Mutating a nanobody against a Eubacteriales RNA-binding protein

Target, an RNA-binding protein from Eubacteriales: MKHEFYLKTDFIKLGQLLKAAGITDSGALAKEWIRQGSVTVGGQEETRPGRKIYPGDIIFVDGQEMEEIYVFKGTETEVFSEL

Starting nanobody, numbered sequentially along the chain: QVKLQESGGGLVQPGESLTLSCAVSVRIFSAYRLGWYRQAPGKQREMVASILSNGALKYLDSVKGRFTVSRDNTKNTVKLQMNSLKPEDTAIYYCNALKLQPLGYVQYWGQGTQVTVSS

Co-folded model of the target and the binder:
């Protein structure tokens, strides 16, 4: 499953990203998957939930199923004002 | 698991109509901005029509008055009524769903459906 996440900010922490991209509803589960080595950033295993993720990063998650997150800089400012 | 499935594409003559439909498999359908994009060979993908989460409609200028986008929150579908089709409307049409999140937004795409308007 491929997810496209568009940042409003300069970065997002890896643990926050897994929740915000819809990989899991549980922050505890996100941290567990990261700490177990089930997550890569740019092809490299990352075990720190506080790892900063920037536009251009690609996240691979081996959780309940194999998922990918492509991170971009959000450019549609009107989207952020719709709610 | 988010899934978008388009249907209703095909080959038509100029001046004819088509209705595209997209089934959107999400937990809270009403929270999404929904839309249709298209991409012709060798061109960039462009927005054709969208329904903002507040219900406002947006259209590409060249389709305004000919195309109508709508959503059905009970069936979790979004439709594009395409009238007075022209050869320049030939493209792959993609369903799109976008939801605001903390620190950003997520966006999902269907696989696309081909619309061909013969010259």
């Amino acid at each position: 499953m491929k997810h496209e996440f568009y940042l409003k900010t300069d970065f997002i922490k890896l643990g926050q990203l897994l929740k915000a991209a819809g990989i899991t509803d549980s922050g505890a589960l996100a941290k567990e998957w990261i700490r177990q080595g089930s997550v890569t950033v740019g092809g490299q295993e990352e075990t720190r939930p506080g790892r900063k993720i920037y536009p251009g990063d690609i996240i691979f998650v081996d959780g309940q199923e194999m998922e990918e997150i492509y991170v971009f800089k959000g450019t549609e400012t009107e989207v952020f004002s719709e709610l | 698991q988010v899934k978008l499935q388009e249907s209703g594409g095909g080959l038509v003559q100029p001046g004819e109509s088509l209705t595209l439909s997209c089934a959107v498999s999400v937990r809270i359908f009403s929270a999404y901005r929904l839309g249709w994009y298209r991409q012709a060979p060798g061109k960039q993908r462009e927005m054709v029509a969208s329904i903002l989460s507040n219900g406002a409609l947006k259209y590409l200028d060249s389709v305004k008055g000919r195309f109508t986008v709508s959503r059905d929150n009970t069936k979790n579908t979004v439709k594009l009524q395409m009238n007075s089709l022209k050869p320049e409307d030939t493209a792959i049409y993609y369903c799109n769903a976008l939801k605001l999140q903390p620190l950003g937004y997520v966006q999902y795409w269907g696989q696309g459906t081909q619309v061909t308007v013969s010259s």

All structures and outcomes here are a model's predictions, plausible but untested by experiment.

Trial 1. Problem: Binder Arg33 in CDR1 forms salt bridges with target Glu76 and Glu82, and Ser53 in CDR2 grazes the target. In CDR3, Leu103 packs against target Thr9 and Ile12, and Tyr105 against Tyr6, Gly74, Val79 and Phe80. What follows from Arg33 to Tyr, Ser53 to Tyr, Leu103 to Asn and Tyr105 to Met? Solution: The variant is expected to be a much weaker binder, with no reliable pose. Losing charge pairing and hydrophobic packing together may be responsible. The starting design remains the running best.

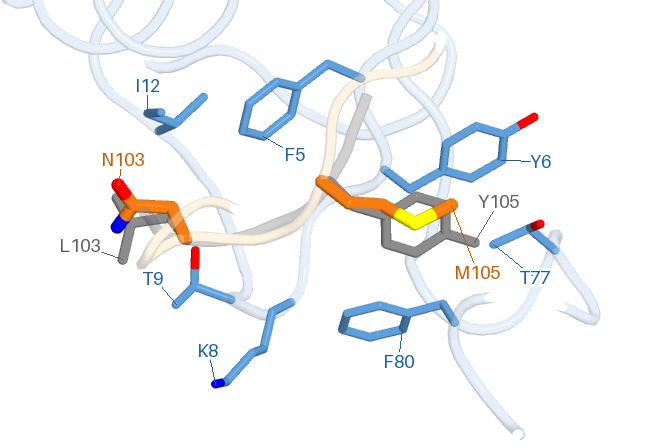
Tyr105 to Met and Leu103 to Asn near target Tyr6, Thr9, Ile12 and Phe80, with old side chains gray, new ones orange and target residues blue. Throughout, dashed lines are the polar contacts of just the one model drawn; only those that persist from model to model count as bonds in the text.

Trial 2. Problem: Binder Gly104 lightly touches target residues 5 to 8 and Phe80, while Tyr108 hydrogen-bonds to target His3. How do Ser53 to Arg, Leu103 to Trp, Gly104 to Val and Tyr108 to Val fare? Solution: A much weaker binder is expected, and its placement is uncertain. Added bulk at 103 and 104 may crowd the target's strand, though no mutation is isolated.

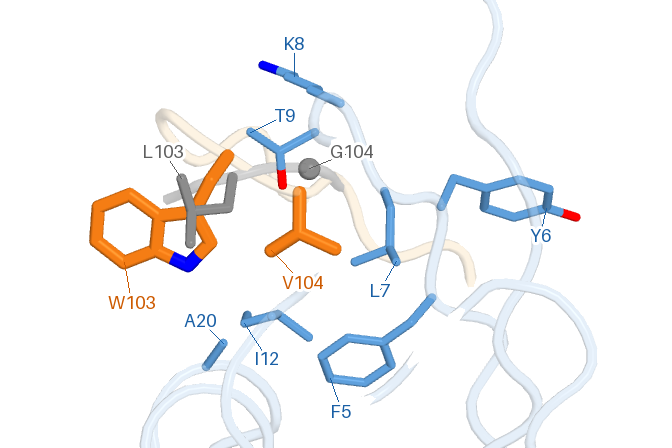
Leu103 to Trp and Gly104 to Val near target Phe5, Tyr6, Lys8 and Ile12.

Trial 3. Problem: Binder Leu52 rests on target Glu82, Lys58 pairs with Glu78, and Val106 packs against Phe5 and Ala21. What comes of Leu52 to Arg, Lys58 to Tyr, Val106 to Arg and Tyr108 to Asn? Solution: Predicted binding is about the same, so the running best stays. Arg52 packs against target Leu83, Arg106 hydrogen-bonds to the backbone of target Ala20, and Asn108 keeps the bond to target His3. These contacts may offset the lost salt bridge.

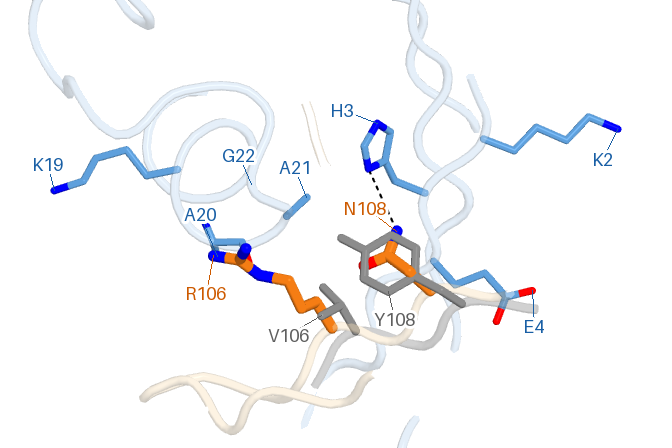
Val106 to Arg and Tyr108 to Asn near target His3, Ala20 and Ala21.

Trial 4. Problem: Binder Ala56 and Lys99 make no lasting target contact, while Leu103 lies against target Thr9 and Ile12. What do Ala56 to Arg, Lys99 to Thr and Leu103 to Tyr do? Solution: This is expected to be a weaker binder and is set aside. Tyr103 packs against target Ile12 and Gln16 and hydrogen-bonds to the latter, but binder Val106 loses target Ala21. Arg56 and Thr99 form no steady contacts, leaving the decline poorly explained.

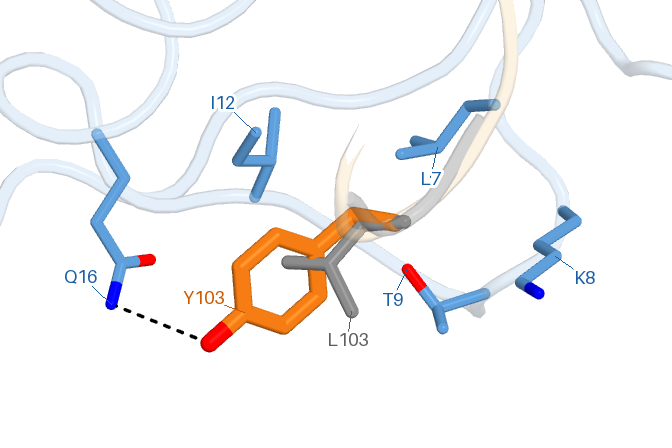
Leu103 to Tyr near target Thr9, Ile12 and Gln16.

Trial 5. Problem: Binder Arg33 pairs with two target glutamates, and Leu103 and Gly104 lie by target Lys8. What is the effect of Arg33 to His, Ser53 to Thr, Leu103 to Ala and Gly104 to Thr? Solution: The expectation is a much weaker binder, without a dependable pose. Histidine is mostly uncharged, alanine offers little packing, and threonine may not fit where glycine does. Any of these could contribute.

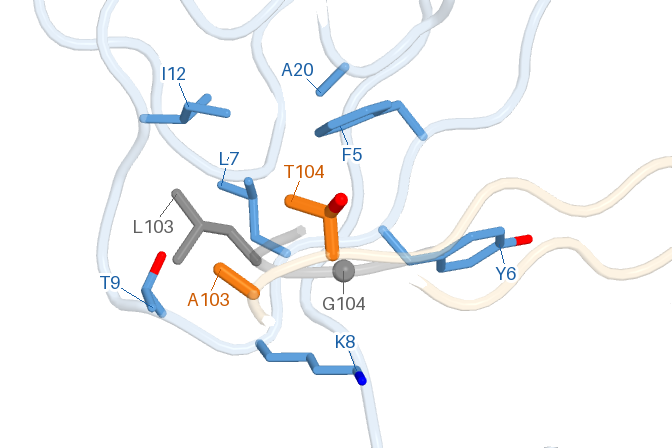
Leu103 to Ala and Gly104 to Thr near target Tyr6, Lys8, Thr9 and Ile12.

Trial 6. Problem: Binder Leu52 touches target Glu82, and Tyr105, next to Gly104, covers target Tyr6, Val79 and Phe80. What happens with Leu52 to Arg, Gly104 to Asn and Tyr105 to Asn? Solution: The model finds no convincing pose and expects a much weaker binder. Arg52 is tolerated in trial 3, so suspicion falls on the asparagines, which replace a flexible glycine and a ring suited to a hydrophobic patch.

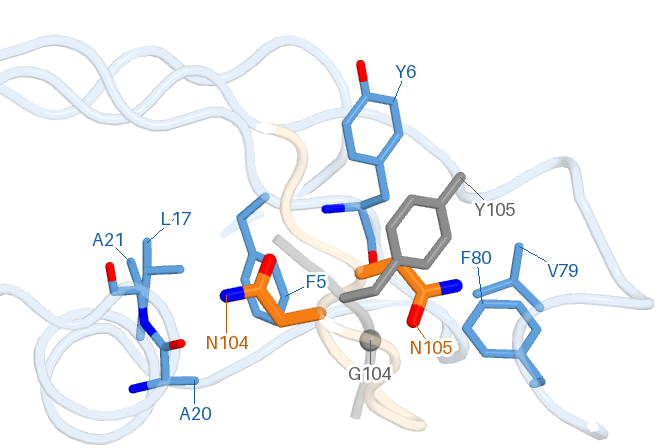
Tyr105 to Asn and Gly104 to Asn, laid onto the earlier design's pose, near target Phe5, Tyr6, Val79 and Phe80.

Trial 7. Problem: Binder Gln101 packs against target Ala20, Leu52 meets Glu82, and Gly104 skims Phe5 and Tyr6. How do Leu52 to Pro, Gln101 to Tyr and Gly104 to Tyr turn out? Solution: They are expected to make a much weaker binder, with no settled pose. Proline could distort CDR2, but this is also another loss accompanying a side chain at 104, where space may be tight.

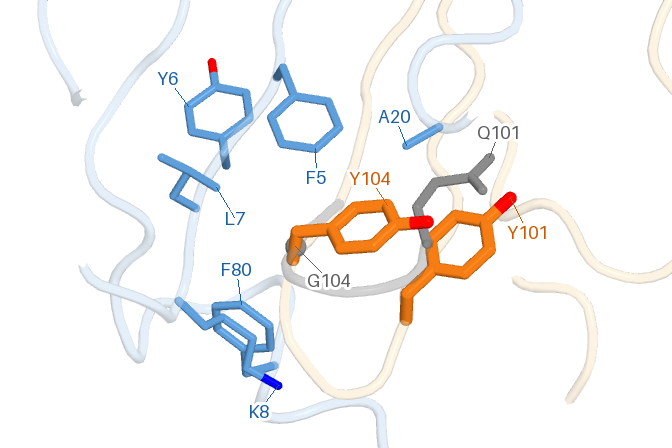
Gly104 to Tyr and Gln101 to Tyr near target Phe5, Tyr6, Ala20 and Phe80.

Trial 8. Problem: Binder Arg27 in CDR1 has no steady partner, while Leu103 and Tyr105 form backbone hydrogen bonds with target Lys8 and Tyr6, respectively. What results from Arg27 to Asn, Leu103 to Tyr and Tyr105 to Trp? Solution: The variant is expected to be a stronger binder and becomes the running best. Both backbone bonds survive. Tyr103 reaches target Gln16, and Trp105 gains target Thr75 while losing Phe80. Broader aromatic packing may help, although Tyr103 also appears in the setback of trial 4.

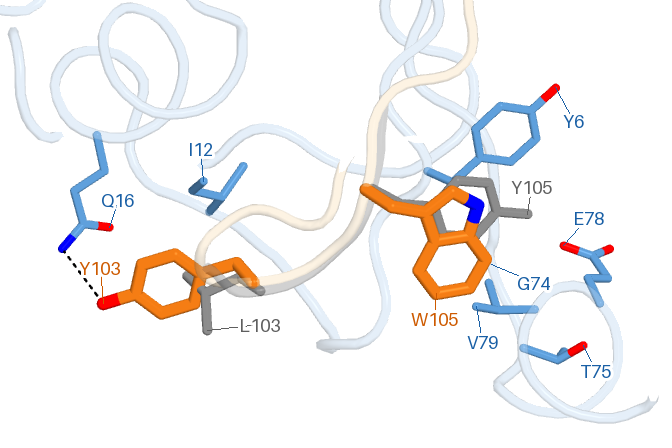
Tyr105 to Trp and Leu103 to Tyr near target Tyr6, Ile12, Gln16 and Thr75.

Trial 9. Problem: Binder Lys58 now touches target Glu82, Trp105 covers Tyr6, Gly74, Thr75 and Val79, and Val106 meets Phe5. What do Lys58 to Arg, Trp105 to Tyr and Val106 to Ile bring? Solution: A stronger binder is expected, and all three carry forward. Arg58 forms a salt bridge with target Glu78, Tyr105 regains target Phe80, and the longer Ile106 spans target Phe5 and Ala21. Fuller packing and charge pairing probably share the credit.

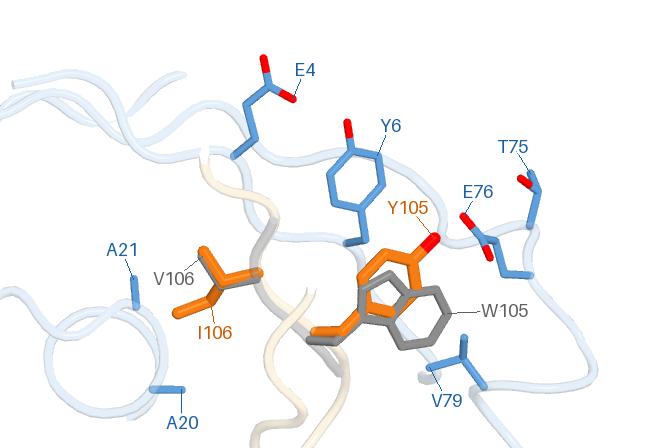
Trp105 to Tyr and Val106 to Ile near target Tyr6, Ala21, Glu76 and Val79.

Trial 10. Problem: Binder Ala56 has no steady contact, Gln101 touches target Phe5 and Ala20, and Tyr105 and Gln107 both pack against target Tyr6. How do Ala56 to Arg, Gln101 to Val, Tyr105 to Leu and Gln107 to Phe compare? Solution: Together they give what is expected to be a stronger binder, the new running best. The pose shifts, and binder Arg33 and Arg58 lose their salt bridges. Val101 keeps target Phe5, Leu105 covers target Tyr6, Val79 and Phe80, and Phe107 lies against that same tyrosine. Binder Ile106 and Tyr108 gain packing on target His3. Hydrophobic fit seems to outweigh the lost charge pairs.

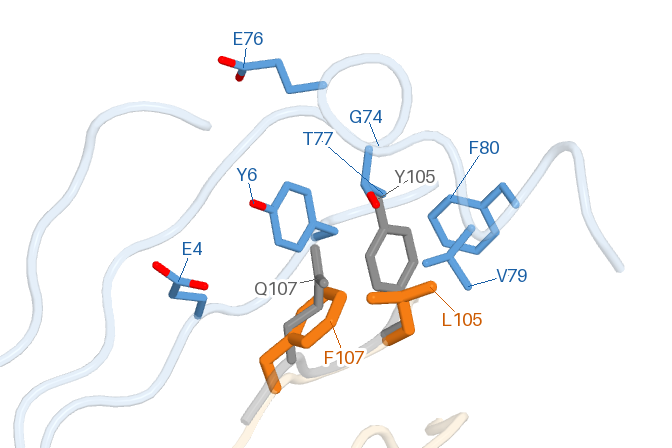
Tyr105 to Leu and Gln107 to Phe near target Glu4, Tyr6, Val79 and Phe80.

Trial 11. Problem: Binder Leu57 and Lys99 lack lasting contacts, and Leu105 sits on target Tyr6, Val79 and Phe80. What follows from Leu57 to Thr, Lys99 to Thr and Leu105 to Tyr? Solution: The result is expected to be a much weaker binder. Tyr105 hydrogen-bonds to the backbone of target Thr75 but leaves Phe80, and binder Leu100 and Ile106 lose target Leu83 and His3, respectively. Thr99, shared with trial 4, may disturb the loop indirectly.

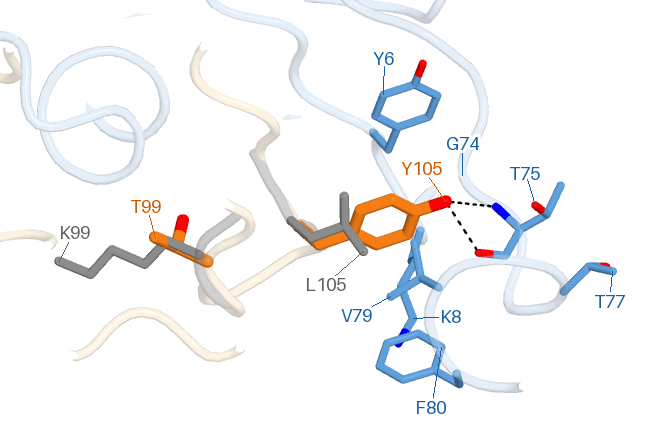
Leu105 to Tyr and Lys99 to Thr, with target Tyr6, Thr75, Val79 and Phe80.

Trial 12. Problem: Binder Tyr103 hydrogen-bonds to target Gln16, while Gly104, Leu105 and Phe107 run along the target's strand at Tyr6. What comes of Tyr103 to Leu, Gly104 to Asp, Leu105 to Ile and Phe107 to Met? Solution: No trustworthy pose emerges, and a much weaker binder is expected. The other swaps stay nonpolar, so aspartate beside the target's aromatic rings is the likeliest cause.

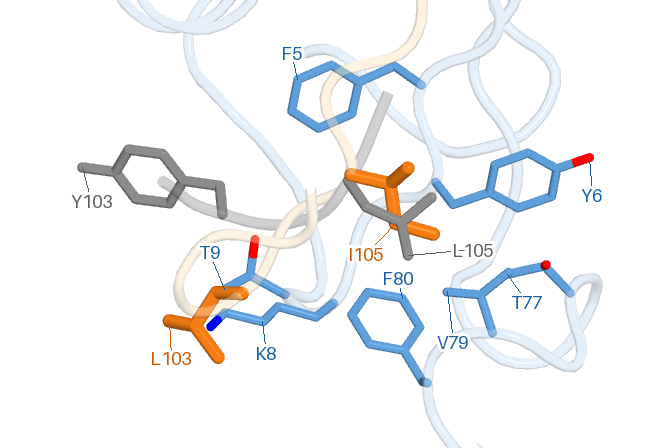
Tyr103 to Leu and Leu105 to Ile, laid onto the earlier design's pose, near target Tyr6, Thr9, Val79 and Phe80.

Trial 13. Problem: Binder Asn27 brushes target Gly22, Ser30 has no steady partner, and Leu105 covers target Tyr6, Val79 and Phe80. What do Asn27 to Arg, Ser30 to Ile and Leu105 to Tyr do? Solution: The variant is expected to be an equally strong binder, or nearly so, and the running best stands. Arg27 pairs with target Asp25, and Tyr105 keeps target Phe80 while bonding to the backbone of Thr75. Unless the CDR1 mutations mask a cost, this points to the threonines as the trouble in trial 11.

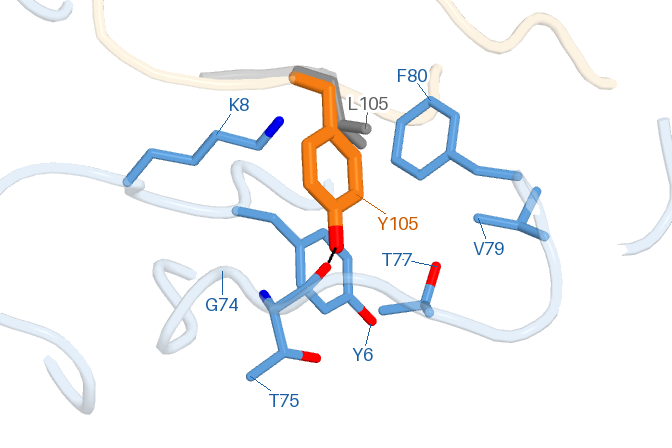
Leu105 to Tyr near target Tyr6, Lys8, Thr75 and Phe80.

Trial 14. Problem: Binder Pro102 grazes target Phe5 and Ala20, Ile106 packs against His3, Phe5 and Ala21, and Leu105 and Phe107 share Tyr6. How do Pro102 to Val, Leu105 to Asp, Ile106 to Val and Phe107 to Ile fare? Solution: Expect a much weaker binder. Asp105 forms a salt bridge with target Lys8 but gives up its hydrophobic packing, and Val106 loses target His3. The charge pair probably cannot repay those losses.

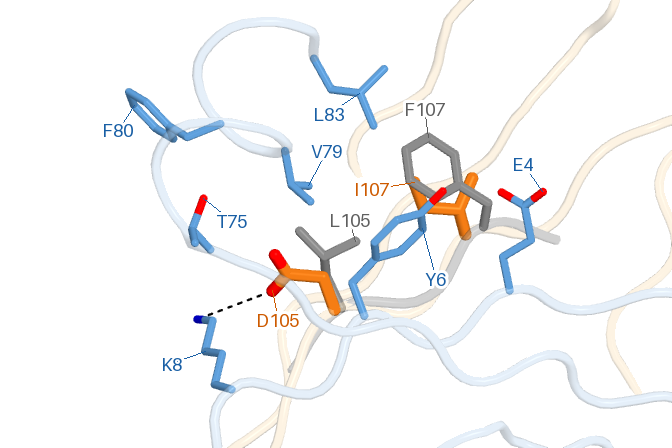
Leu105 to Asp and Phe107 to Ile near target Tyr6, Lys8, Val79 and Phe80.

Trial 15. Problem: Binder Asn27 and Gly104 touch the target lightly, while Leu105 and Phe107 pack against target Tyr6. What happens with Asn27 to Gly, Gly104 to Asp, Leu105 to Ile and Phe107 to Leu? Solution: This variant, lacking a reliable pose, is expected to be a much weaker binder. It shares Asp104 and Ile105 with trial 12, implicating one or both.

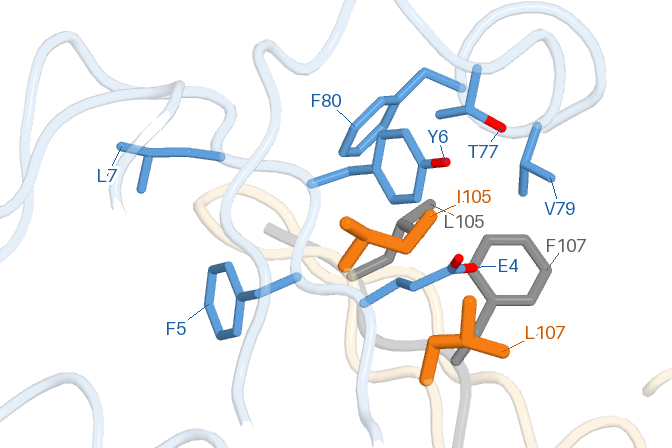
Leu105 to Ile and Phe107 to Leu, laid onto the earlier design's pose, near target Glu4, Tyr6, Val79 and Phe80.

Trial 16. Problem: Binder Leu52 now has no steady contact, and residues 105 to 107 pack against target His3, Phe5, Tyr6 and nearby side chains. What results from Leu52 to Lys, Leu105 to Phe, Ile106 to Asp and Phe107 to Gln? Solution: A much weaker binder is expected, with its position unresolved. Earlier designs accept a ring at 105 and glutamine at 107, so Asp106 is the main suspect. Arginine is tolerated there in trial 3, perhaps because its long chain can still pack, unlike aspartate's.

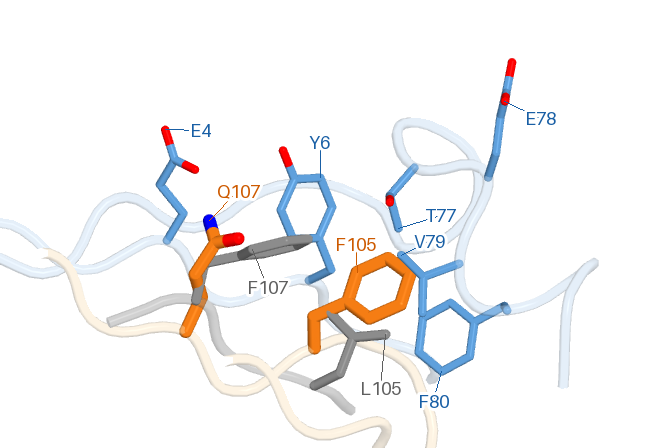
Leu105 to Phe and Phe107 to Gln, laid onto the earlier design's pose, near target Glu4, Tyr6, Val79 and Phe80.

The best design overall comes from trial 10 and is expected to be a much stronger binder than the start. It carries Arg27 to Asn, Ala56 to Arg, Lys58 to Arg, Gln101 to Val, Leu103 to Tyr, Tyr105 to Leu, Val106 to Ile and Gln107 to Phe.

Final sequence: QVKLQESGGGLVQPGESLTLSCAVSVNIFSAYRLGWYRQAPGKQREMVASILSNGRLRYLDSVKGRFTVSRDNTKNTVKLQMNSLKPEDTAIYYCNALKLVPYGLIFYWGQGTQVTVSS

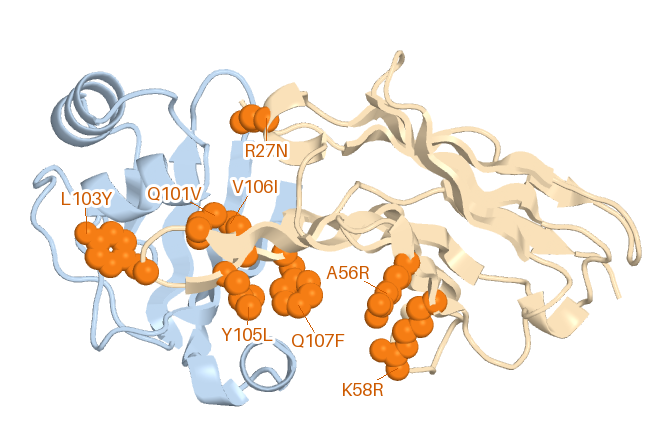
The whole final complex, with the target pale blue, the binder pale orange and side chains that differ from the start as orange spheres.

The predictions favor a CDR3 that pairs with the target's strand, through backbone hydrogen bonds from binder positions 103, 105 and 107 to target Lys8, Tyr6 and Glu4. Around it, they favor tyrosine at 103 for target Ile12 and Gln16, leucine or an aromatic ring at 105 for target Tyr6, Val79 and Phe80, isoleucine at 106 for target Phe5 and Ala21, and phenylalanine at 107 for target Tyr6. Binder Val101 and Tyr108 extend this packing, and salt bridges to target Glu76, Glu78 and Glu82 appear dispensable. The predictions argue against replacing binder Gly104, placing short polar or acidic side chains at 105 or 106, and using threonine at 99, although none of these mutations is tested alone.